Editing a minibinder against an archaeal DUF424 protein

The target, a DUF424 domain-containing protein from Archaea: MWSEVTYKGQVRLADMYYSRSIQYQGSLMINICDAELIGSRIREGNLEVEISKDYFHERIGEEDAIALLRSCSIANLVGKRIVAKALEMRLASPHSVRYINGVPFLMLFKFVHTY

The starting binder, 70 residues long: QNEDGTIIIALKAIKKIAEQGPGISKEEKEKILEKFEKYVTENIEDDDVKDLLKFKLKMMKIWIFSSKKQ

The site lay mostly on the target's strands, where I22, M29, I74, F105, M107 and F109 offered a hydrophobic surface, with R20 and R98 at its margins. The binder met it mainly through its first and third helices. All structures and outcomes here were computed, and none was measured. Each variant was compared with the parent sequence, meaning the best design up to that point.

Against the target, F65→Y made for a better predicted binder. Both rings, in the third helix, rested on the target's L47, while new contacts appeared elsewhere, including binder W63 with target F105. Tyrosine may have suited a partly exposed spot, though its own contacts did not explain the gain. The edit was kept.

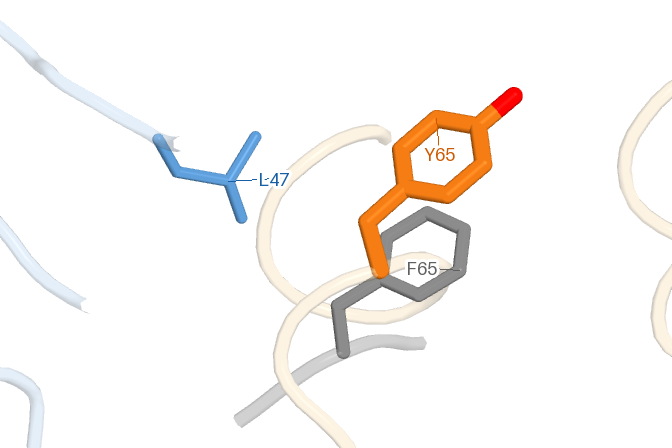
F65→Y beside target L47, with the old side chain in gray, the new one in orange and target residues in blue. These views use one predicted model apiece and draw its polar contacts as dashes; the discussion ignores those that don't recur across predictions.

In this model, Q20→E appeared to leave the binder no better or worse at binding. Neither version of this loop residue touched the target consistently, so the added charge had no steady partner. The parent sequence stayed.

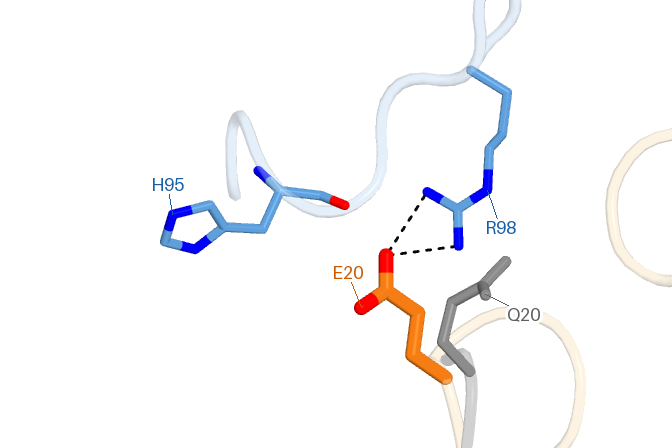
Q20→E with target H95 and R98.

With S67→K, predicted affinity stayed about where it was. This loop position also made no lasting contact before or after, and the lysine was not adopted.

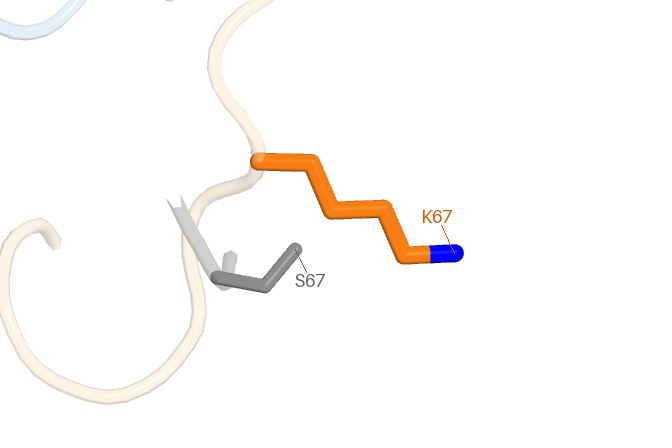
S67→K, with no target residue close enough to be drawn.

My guess from the prediction is that M60→A strengthened binding. The methionine, in the third helix, had leaned on the target's M107, which alanine only grazed. Perhaps the long side chain had crowded the helix against the target. Alanine, which also favors helices, was carried forward.

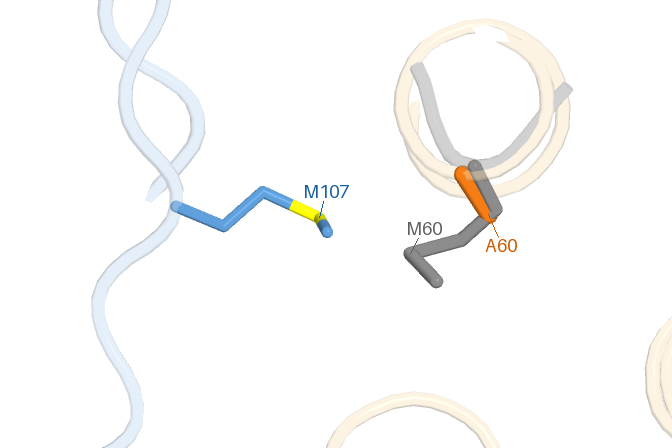
M60→A beside target M107.

Relative to the parent sequence, N2→Q and K58→Q made the modelled interaction neither stronger nor weaker. Binder position 2 stayed clear of the target, and position 58, in the third helix, traded packing against target Y55 for a hydrogen bond to it. Neither edit was kept.

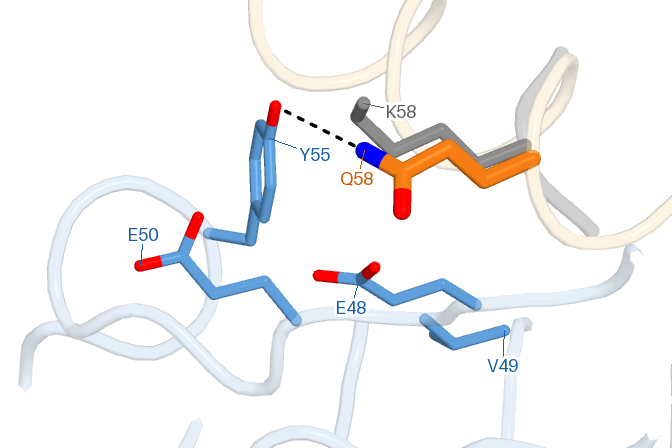
K58→Q with target E48, V49, E50 and Y55.

Together, D4→P, K56→S and S67→P made for a better binder in the prediction. Serine in the third helix preserved the hydrogen bond to target N76 but gave up lysine's packing and its bond to the backbone of target A75. In the loops, P4 still touched the target's Q25, without aspartate's hydrogen bond, and P67 brushed its R98. The binder's L11, K12 and K15 gained contacts with target F109 or M107. A shorter side chain may have let the first helix settle differently, or the prolines may have stiffened the loops. All three were kept, with the credit unresolved.

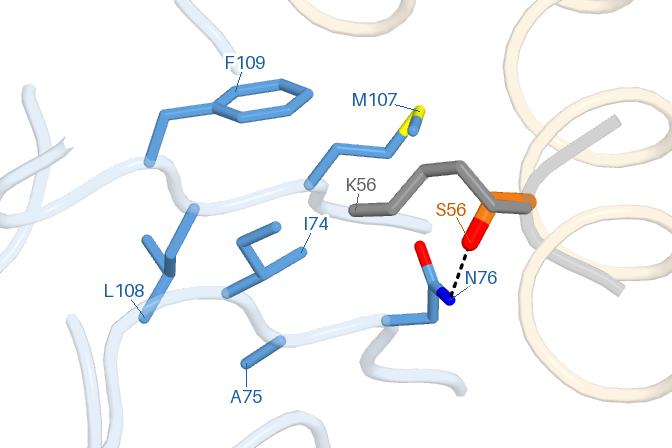
K56→S with target I74, A75, N76, M107 and F109.

In this model, L52→F and S66→T appeared to leave the binder better at binding. From the third helix, leucine had contacted the target's I22, M29 and I30, and phenylalanine reached N31 and I74 as well. Loop position 66 exchanged hydrogen bonds to target R98 and Y99 for packing against R98. A broad ring filling a mostly hydrophobic patch is a plausible explanation, but the edits were not tested apart. Both joined the parent sequence.

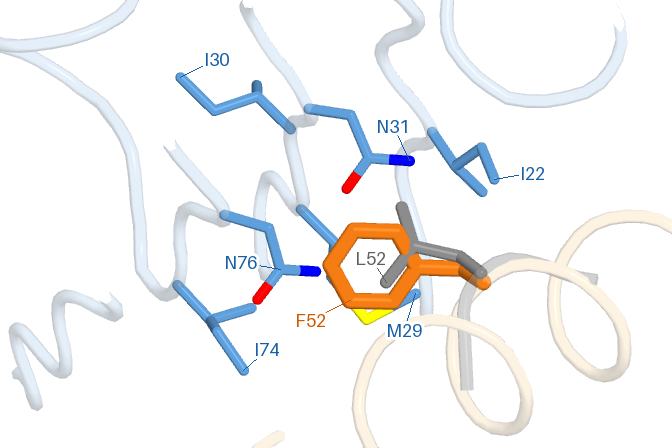
L52→F among target I22, M29, I30, N31, I74 and N76.

With I8→M, K58→Y and W63→L, computed affinity hardly moved. In the first helix, M8 held on to target I74 but swapped M29 and F111 for S27. Binder Y58 found no steady partner. In the third helix, L63 retained only target R98, losing tryptophan's contacts with F105, L106 and M107 and its hydrogen bond to the S96 backbone. New bonds from binder K15 and E19 to target S96 may have compensated. The parent sequence was unchanged.

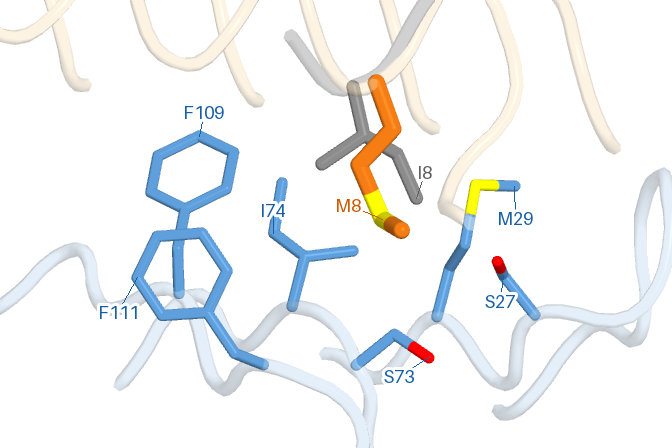
I8→M with target S27, M29, I74 and F111.

Going by the prediction, my guess is that K68→P left binding unchanged. The proline sat more fully against target R98 than the loop's lysine had, but removing a like charge brought no clear benefit, and the edit was dropped.

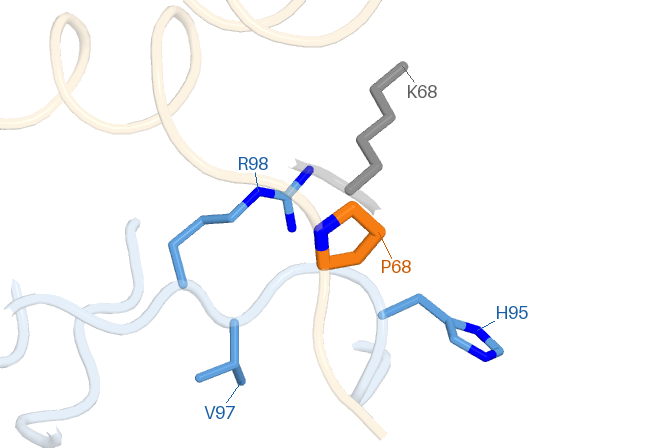
K68→P near target H95, V97 and R98.

Relative to the parent sequence, E3→D, I8→W and D51→E made the predicted interaction far weaker. The binder's D3 only skimmed target Q25, and position 51 remained marginal to target R20 and Y55. Tryptophan at 8 gained the target's F109 but lost M29, and the binder's third helix lost contacts with target I22 and V49. The bulky ring may have displaced the binder, though it was not tested alone. The variant was discarded.

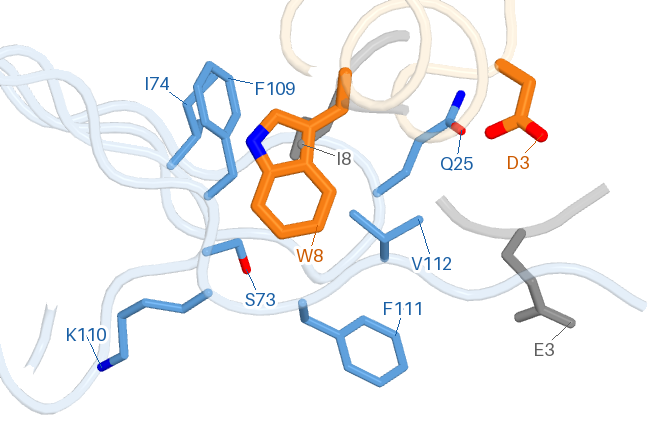
I8→W and E3→D with target Q25, I74, F109 and F111.

Against the target, K12→M, I62→Q and T66→D made for a far worse predicted binder. In the first helix, M12 added target F111 to its contact with F109. In the third, Q62 lost target V49 and put a polar amide against I100 and F105, a plausible cost. Binder D66 formed a salt bridge with target R98, but binder E19 lost its own. None of the edits was retained.

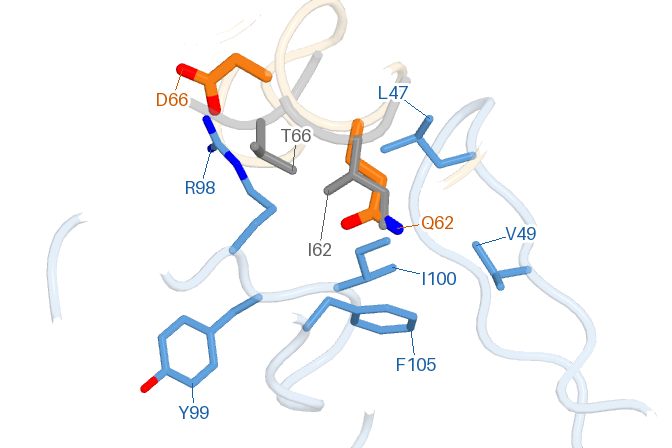
I62→Q and T66→D with target V49, R98, I100 and F105.

In this model, I7→V appeared to leave binding much the same. Both first-helix residues lay against the target's Y24, suggesting that isoleucine's extra carbon mattered little. The parent sequence kept I7.

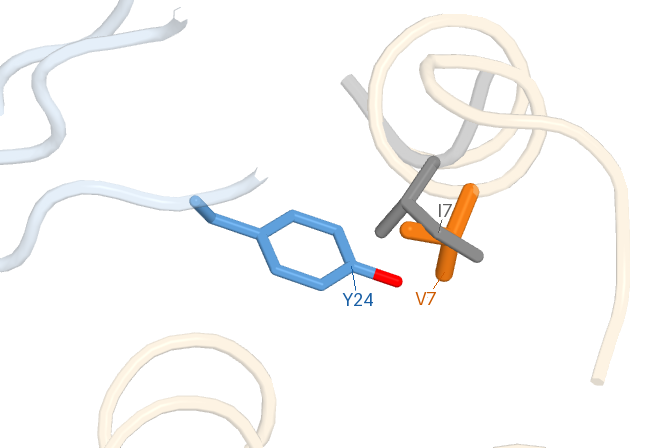
I7→V beside target Y24.

With D48→E, expected affinity held roughly level. Either acid in the third helix formed a salt bridge with target R20 and touched I22, so the extra length seemed to be tolerated. Aspartate stayed.

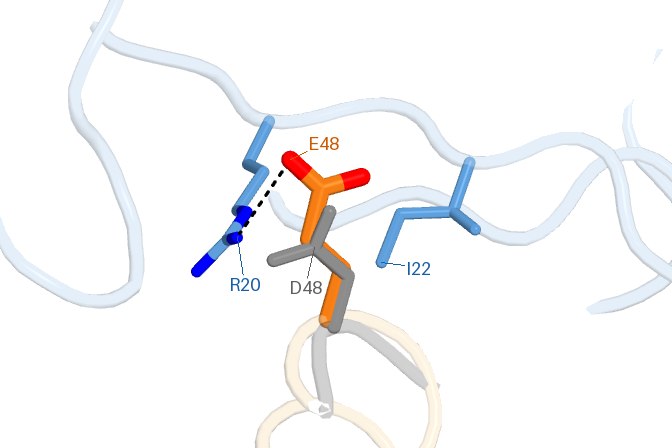
D48→E with target R20 and I22.

My guess, based on the modelling, is that P4→S, K15→L and I62→M weakened binding. Binder S4 gained hydrogen bonds to target Q25 and contact with Y24, while L15 touched target M107 and F109 just as lysine had. Binder M62 lost target R98, and neighboring W63 lost its bond to target S96. Flexible methionine may have fitted less well than branched isoleucine, but any of the three could have been responsible. All were set aside.

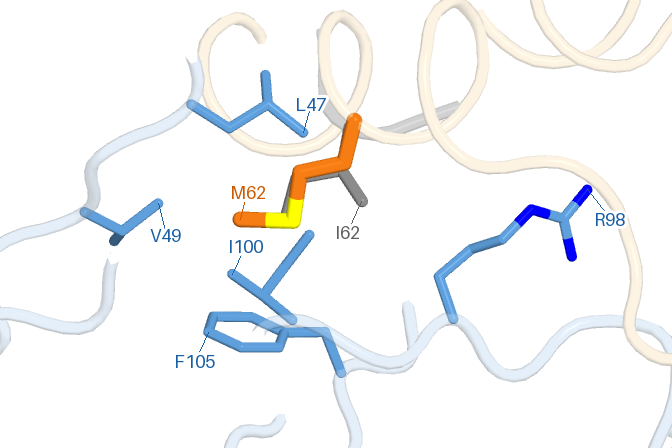
I62→M with target L47, V49, R98, I100 and F105.

Relative to the parent sequence, I8→M, E19→D and W63→I made the computed interaction weaker. Binder M8 barely reached the target, the shorter D19 in the first helix lost the salt bridge to target R98, and I63 touched only R98. With little apparent compensation, these losses probably added up. The parent sequence stood.

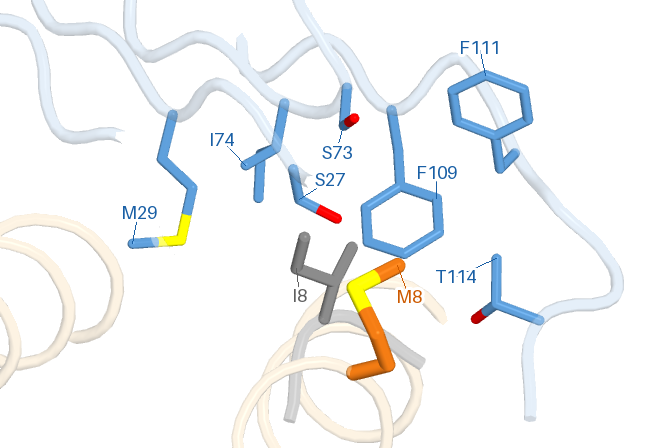
I8→M with target S27, M29, I74, F109 and F111.

Together, P4→Q, K12→Q and A60→K made for a far worse binder in the prediction. Binder Q4 lay against target Y24 and Q25, and Q12 picked up target F111, but binder E19 lost its salt bridge to target R98. Lysine at 60 restored packing on target M107, which fitted the idea that a long side chain crowded this spot without proving it. The edits were not kept.

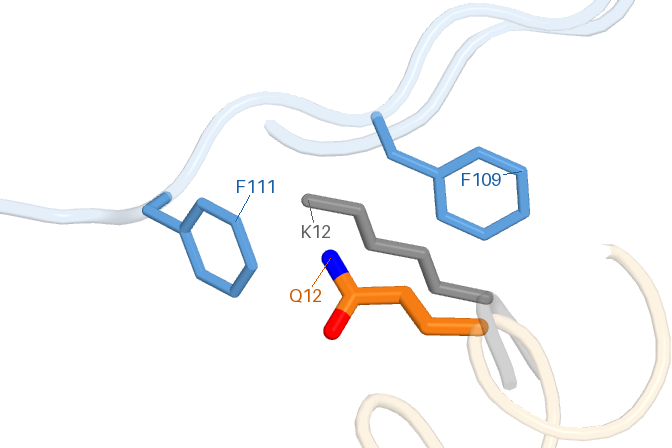
K12→Q with target F109 and F111.

In this model, I8→M and I62→L appeared to leave the binder worse at binding. Binder M8 traded target F111 for S27 and S73, L62 traded target R98 for L47, and binder W63 came away from target F105. Both replacements were hydrophobic, so shape probably mattered at one or both positions. Neither was adopted.

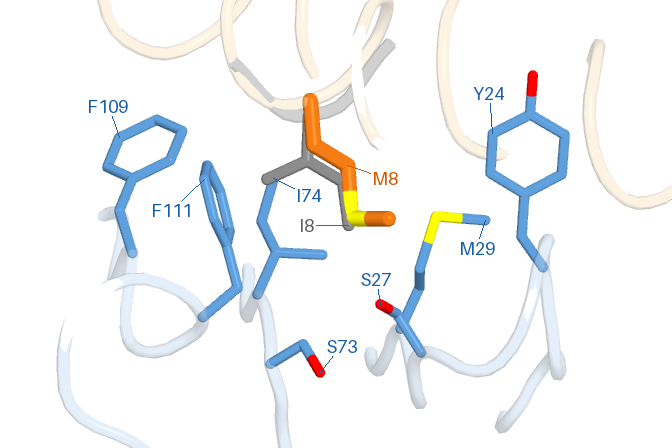
I8→M with target S27, M29, S73, I74 and F111.

The best design carried D4→P, L52→F, K56→S, M60→A, F65→Y, S66→T and S67→P. It was predicted to bind far better than the starting binder, with a confidently modelled interface.

Its sequence: QNEPGTIIIALKAIKKIAEQGPGISKEEKEKILEKFEKYVTENIEDDDVKDFLKFSLKMAKIWIYTPKKQ

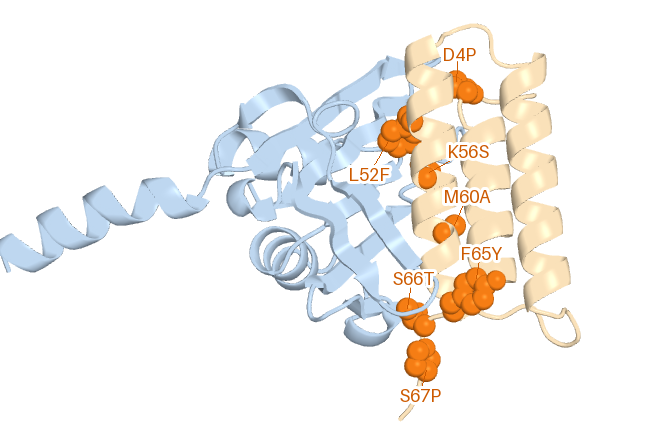
The final complex, with the target in pale blue, the binder in pale orange and side chains that differ from the start as orange spheres.

For this target, the predictions favored a third helix carrying a hydrophobic ridge: F52 over the target's I22, M29 and I74, F55 against its Y55 and F56, M59 against its F105 and M107, and I62 against its V49 and I100. Binder W63 made broad contacts nearby, though one variant tolerated its loss. Between these, the best design had small side chains, alanine at 60 and a serine at 56 that bonded to target N76. Single edits supported only the alanine and the tyrosine at 65.

The first helix added I8 and L11 against target I74, with K12 and K15 along target F109. At the margins, the favored design paired binder E19 with target R98 and an acid at binder position 48 with target R20. The predictions argued against tryptophan at 8, a long side chain at 60 and any of the tried replacements for I62, especially polar glutamine, although most of that evidence came from combined edits.